# Changing an antibody Fv against a streptococcal tail assembly chaperone

The starting design is an antibody Fv, a pair of heavy and light variable domains, with no reliably modelled position on its target, a tail assembly chaperone from Streptococcus. All structures and effects on binding described here come from computation rather than experiment.

Target: MQLTINDKTYEVRFGVKFVRAMDEKYRLNSNGVEFGAGLEATAGFLLNQKITTLADYLYYGTITEKPRPSQNDIDDYLDTVEDIEAVFNEVVAELEASNASKLYIAKAKKEILANQA

Starting design: VH: EVQLVESGGGLVQPGGSLRLSCVASGLYSLVEAYSWVRQAPGKGLEWVSAIIEVPNKTYYSDSVKGRFTISRDSSMNTLYLQMDSLRVEDTAVYFCARELLQVQPKGKNNANYFEYWGQGTLVTVSS VL: QSVVTQPPSVSAAPGQKVTISCSGGSFDDDKVAISWYQQLPGTAPKLLIYDNNKRASGIPDRFSGSKSGTSATLDITGLQTGDEADYYCGTWDDSIKENVFGGGTKLTVL

Residues are numbered sequentially along each chain. Each candidate is built from, and compared with, the parent, meaning the best design so far.

## Heavy Asn112Asp

This CDR-H3 change is predicted to be helpful. The Fv now takes a defined position, with heavy Asp112 resting against target Ser30 and Asn31 and hydrogen bonding to the latter's backbone. A carboxylate is a good acceptor for a backbone NH, which may help anchor this target loop. The change is carried forward.

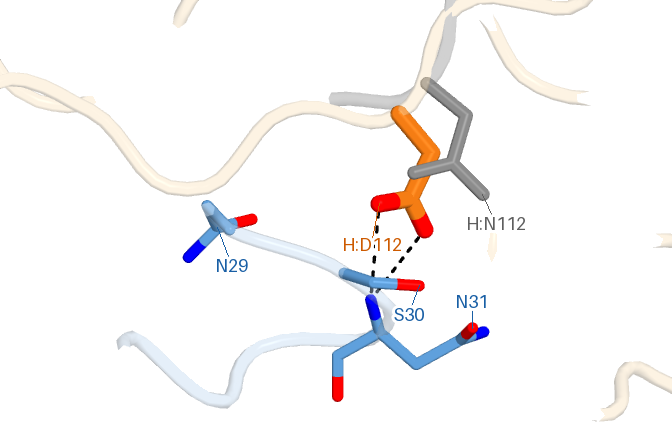
Heavy Asn112Asp, with the old side chain gray, the new one orange, and target Asn29, Ser30 and Asn31 blue. Here and below, any dashes link polar atoms that lie close in one sampled model; the description keeps to bonds found in a majority of the models.

## Heavy Pro55Ile and light Trp92Tyr

Together, these changes are predicted to be helpful, and both are kept. In CDR-H2, isoleucine takes over proline's contact with target Phe35. In CDR-L3, tyrosine lies against target Asn31 and Gly32 as tryptophan does, but adds a hydrogen bond to the Asn31 backbone.

Elsewhere, heavy Val54 reaches target Phe35 and Glu40, and heavy Glu99 bonds to target Asn31. Either change could be responsible.

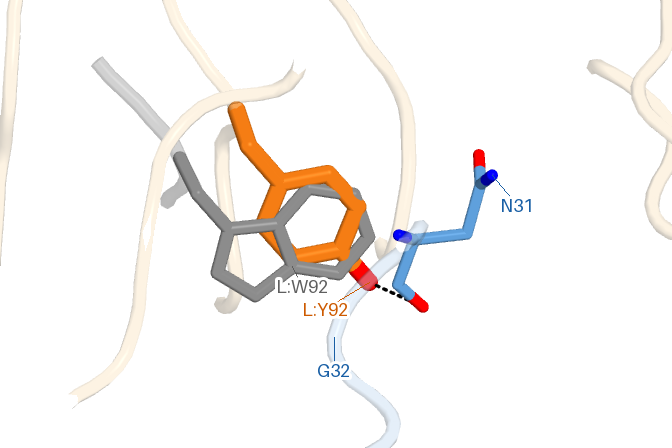
Light Trp92Tyr beside target Asn31 and Gly32.

## Heavy Tyr28Ile, Leu30Ser and Gln104Arg

This set is predicted to be harmless but no improvement, so the parent stays. In CDR-H1, heavy Ile28 gains contact with target Phe45. Heavy Ser30 trades leucine's broad packing for a hydrogen bond to the target Glu40 backbone, and heavy Val31 leaves target Phe35. Gains and losses may cancel. Heavy residue 104 pairs with target Arg27 backbone to backbone, whichever side chain it carries.

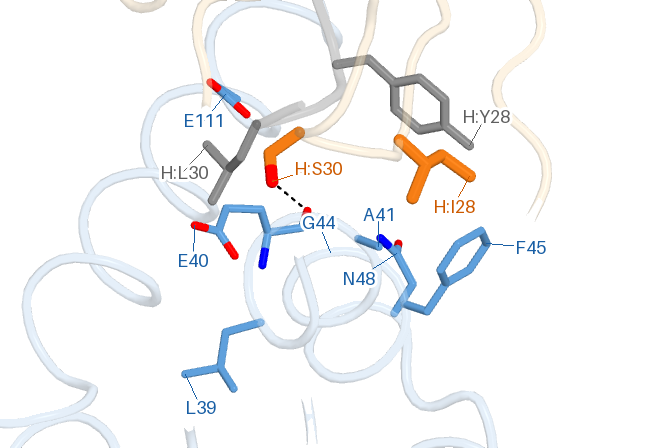
Heavy Leu30Ser and Tyr28Ile near target Glu40, Phe45 and Glu111.

## Heavy Gly26Leu and Ala50Gly

The predicted effect is neutral, and neither change is kept. Heavy Leu26 packs against target Asn115, which glycine only grazes, while heavy Gly50 gives up a faint contact with target Asn31. Other contacts shift both ways: heavy Tyr28 finds target Phe45, for example, but heavy Leu27 and Glu99 lose hydrogen bonds.

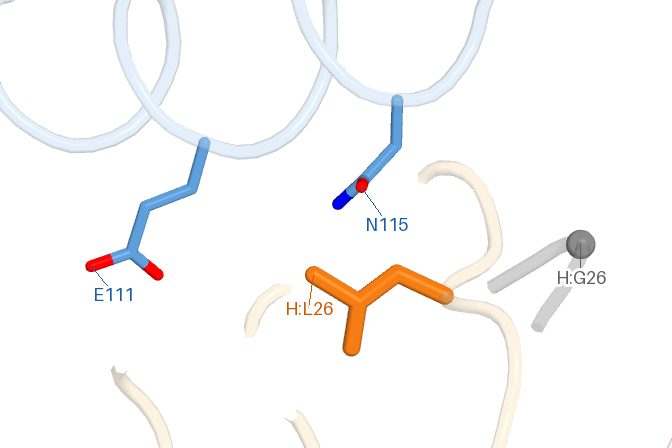
Heavy Gly26Leu near target Glu111 and Asn115, with the parent laid onto the candidate's pose.

## Heavy Leu27Ser and Tyr59Arg, light Tyr92Thr

These changes are predicted to be harmful and are dropped. Heavy residue 27 keeps its backbone bond to target Asn115, and heavy residue 59 still meets target Asn31. Light Thr92, however, loses tyrosine's hold on target Asn31 and Gly32. Threonine's shorter reach is a plausible cause, though it is not tested alone.

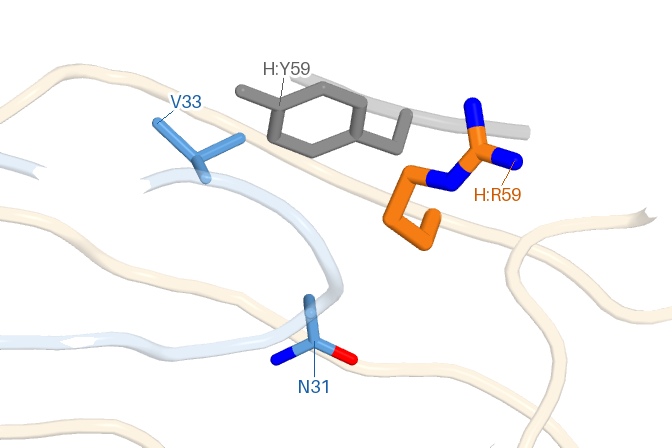
Heavy Tyr59Arg beside target Asn31 and Val33.

## Heavy Leu30Ser, Val31Thr and Val54Leu

Predicted to be helpful, this combination becomes the parent. Heavy Ser30 exchanges leucine's packing for side-chain and backbone hydrogen bonds to target Glu111, whose carboxylate suits a hydroxyl donor. Heavy Thr31 touches less of the target than valine, retaining Leu28 and Glu40, while heavy Leu54 stays on target Phe35 and Glu40. Heavy Tyr28 takes over the backbone bond to target Asn115.

The same serine finds a different partner in the earlier neutral candidate, so its value may depend on its neighbours.

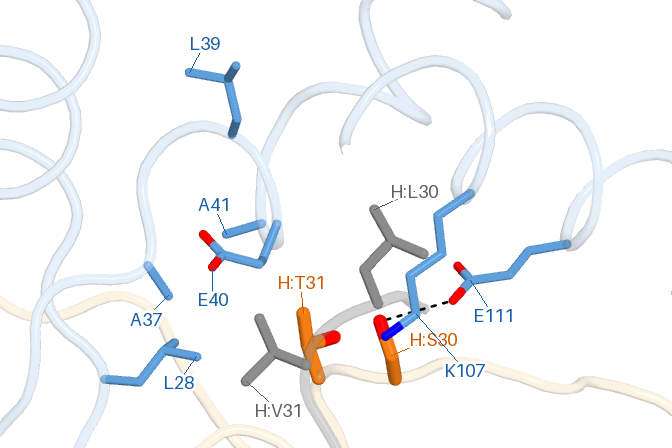
Heavy Leu30Ser and Val31Thr among target Leu28, Glu40, Lys107 and Glu111.

## Heavy Ser30Arg, Ala50Tyr and Gly107Lys

This trio is predicted to be very harmful, and the parent stands. The Fv can no longer be placed reliably, leaving no new contacts to interpret. In the parent, heavy Ser30 bonds to target Glu111, heavy Ala50 brushes target Asn31, and the heavy Gly107 backbone bonds to target Glu34. All are small residues replaced by large ones, so crowding is a reasonable guess.

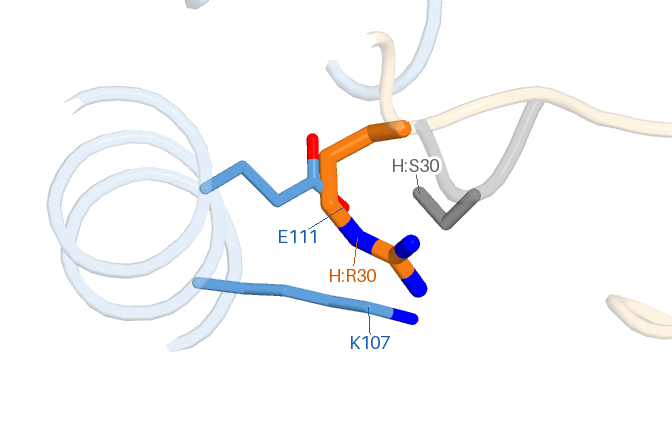
Heavy Ser30Arg near target Lys107 and Glu111, with the candidate laid onto the parent's pose.

## Heavy Ser30Asn, Pro105Tyr, Lys106Arg and Gly107Lys

The changes are predicted to be harmful, and none is kept. Heavy Asn30 bonds to target Lys107 instead of Glu111, and heavy Tyr28 loses contacts on the same helix. In CDR-H3, heavy Tyr105 gains target Tyr26, but heavy Arg106 loses the salt bridge to target Glu24 despite keeping the charge. Heavy Lys107 also lacks glycine's backbone bond to target Glu34. The lost polar links probably outweigh the new packing.

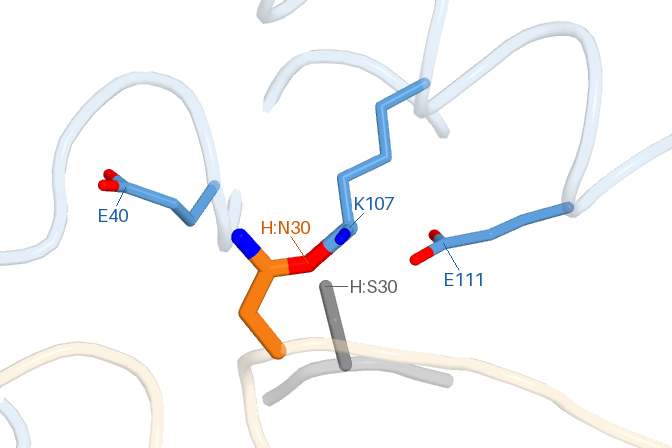
Heavy Ser30Asn with target Glu40, Lys107 and Glu111.

## Heavy Leu27Pro, Thr31Ile, Ile55Val and Gly107Leu

A harmful effect is predicted, so the parent remains. Heavy Pro27 only skims target Asn115, heavy Ile31 adds target Ala41, and heavy Val55 keeps target Phe35. Heavy Leu107 packs widely against the target strands, yet the backbone bond to target Glu34 and the neighbouring salt bridge to target Glu24 disappear. Added packing need not make up for specific bonds.

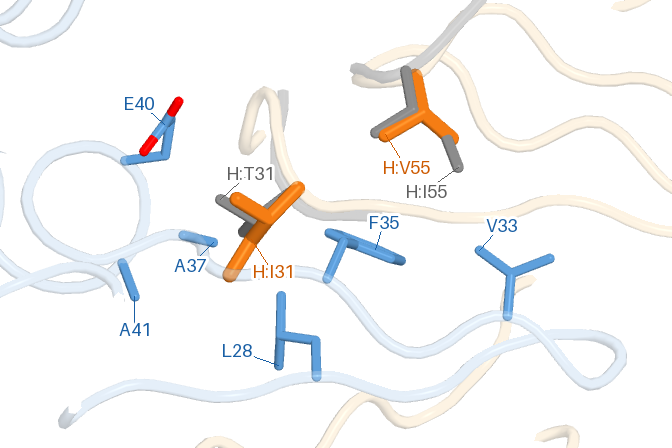
Heavy Thr31Ile and Ile55Val near target Leu28, Phe35, Glu40 and Ala41.

## Heavy Ala50Tyr, Ile52Gln and Lys108Tyr

This set is predicted to be strongly harmful and is discarded. Heavy Tyr50 gains a hydrogen bond to target Ser30, but heavy Gln52 loses isoleucine's contact there and puts a polar amide beside target Phe35. Heavy Tyr108 touches target Asn29 without the former backbone bond, and heavy Tyr28 and Ser30 lose backbone bonds too. Both candidates containing heavy Ala50Tyr fare very poorly, which casts suspicion on it without isolating it.

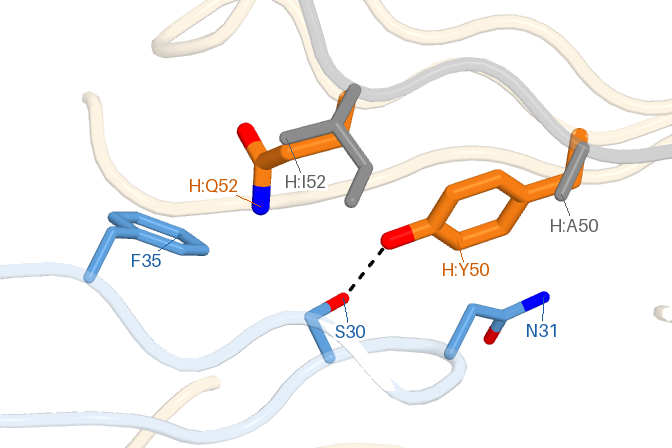
Heavy Ile52Gln and Ala50Tyr beside target Ser30, Asn31 and Phe35.

## Heavy Thr31Leu, Gln104Arg, Ala111Ser and Phe114Trp

These changes are predicted to be helpful, and all pass to the new parent. Heavy Leu31 lies against target Glu40 and Ala41, where threonine meets Leu28 and Glu40. Heavy Arg104 preserves the backbone pairing with target Arg27, and heavy residues 111 and 114 make no lasting target contact before or after. Leucine may fit the helix surface better, although indirect effects on CDR-H3 are also possible.

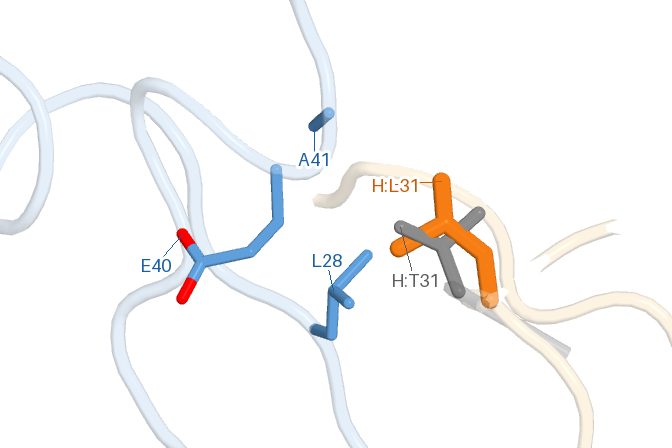
Heavy Thr31Leu with target Leu28, Glu40 and Ala41.

## Heavy Ser30Gln, Leu31Phe and Asp112Glu

Enlarging these residues is predicted to be very harmful, and the parent is retained. Heavy Gln30 replaces serine's bonds to target Glu111 with bonds to target Lys107 and the Glu40 backbone. Heavy Phe31 adds target Leu28, and heavy Glu112 keeps aspartate's contacts. Losing the bonds to target Glu111 may matter, but the contacts do not explain so large a decline.

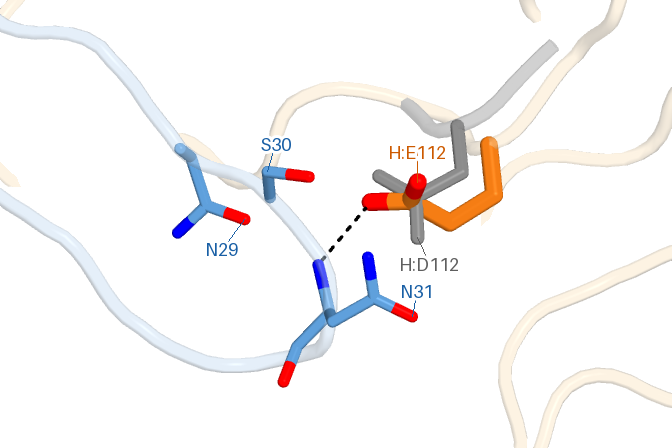
Heavy Asp112Glu beside target Asn29, Ser30 and Asn31.

## Heavy Leu31Met, Leu54Ile and Tyr59Trp, light Asn99Val

This group, predicted to be harmful, is not kept. Heavy Met31 adds target Leu28, heavy Ile54 loses target Glu40, and heavy Trp59 keeps tyrosine's partners. Light Val99 has no amide and gives up the hydrogen bond to target Asn31, a plausible contributor to the decline.

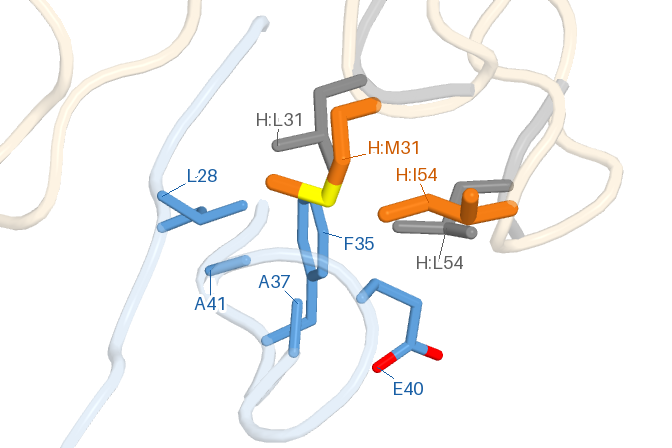
Heavy Leu31Met and Leu54Ile near target Leu28, Phe35, Glu40 and Ala41.

## Heavy Ser29Thr and Gln102Arg, light Asp28Gly

The combination is predicted to be helpful and is carried forward. Before and after, heavy residue 29 only grazes target Glu111, heavy residue 102 brushes target Arg27 and Leu28, and light residue 28 has no stable contact. Elsewhere, heavy Asp112 gains a hydrogen bond to target Ser30, while heavy Leu27 leaves target Asn115. The changed residues' own contacts do not explain the gain.

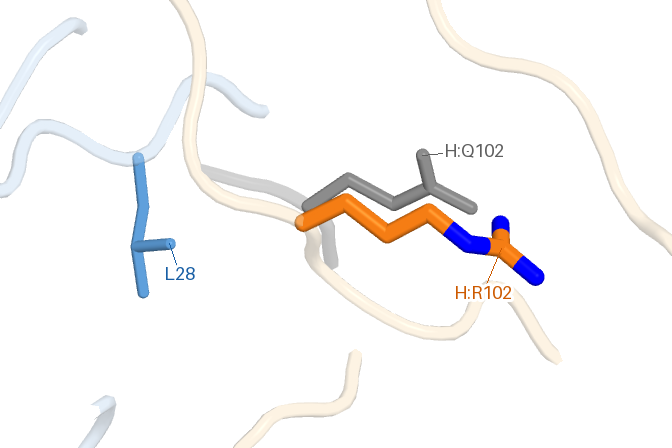
Heavy Gln102Arg beside target Leu28.

## The resulting design

This last candidate is the best overall, with a predicted interface far better than the starting design's and a confidently modelled position.

Final design: VH: EVQLVESGGGLVQPGGSLRLSCVASGLYTSLEAYSWVRQAPGKGLEWVSAIIELINKTYYSDSVKGRFTISRDSSMNTLYLQMDSLRVEDTAVYFCARELLRVRPKGKNNSDYWEYWGQGTLVTVSS VL: QSVVTQPPSVSAAPGQKVTISCSGGSFGDDKVAISWYQQLPGTAPKLLIYDNNKRASGIPDRFSGSKSGTSATLDITGLQTGDEADYYCGTYDDSIKENVFGGGTKLTVL

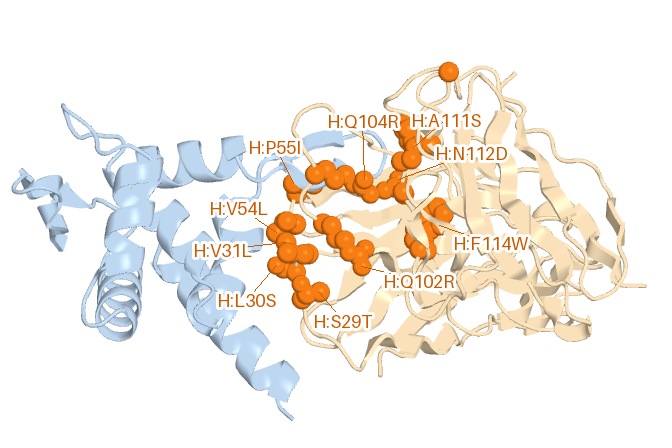
The final complex, with the target pale blue, the binder pale orange and side chains that differ from the start as orange spheres.

## What this target wants from a binder

At the target loop around Asn31, the predictions favor hydrogen-bonding side chains. Heavy Asp112 has the clearest support, being the only change tested alone. Light Asn99 adds an amide, while light Tyr92 and heavy Tyr59 supply aromatic packing.

Over target Leu28, Phe35, Glu40 and Ala41, they favor aliphatic residues: heavy Leu31, Ile52, Leu54, Ile55 and Leu101. Along the target strands, heavy Arg104, Gly107 and Asn109 make backbone bonds, and heavy Lys106 pairs with nearby target Glu24. Heavy Ser30 and Tyr28 hold target Glu111 and Asn115 through their backbones.

The predictions disfavor candidates that enlarge heavy Ser30, Ala50 or Gly107, or that strip light residues 92 and 99 of their contacts with target Asn31. These warnings all come from grouped changes, but they suggest preserving backbone bonds and polar partners before adding bulk.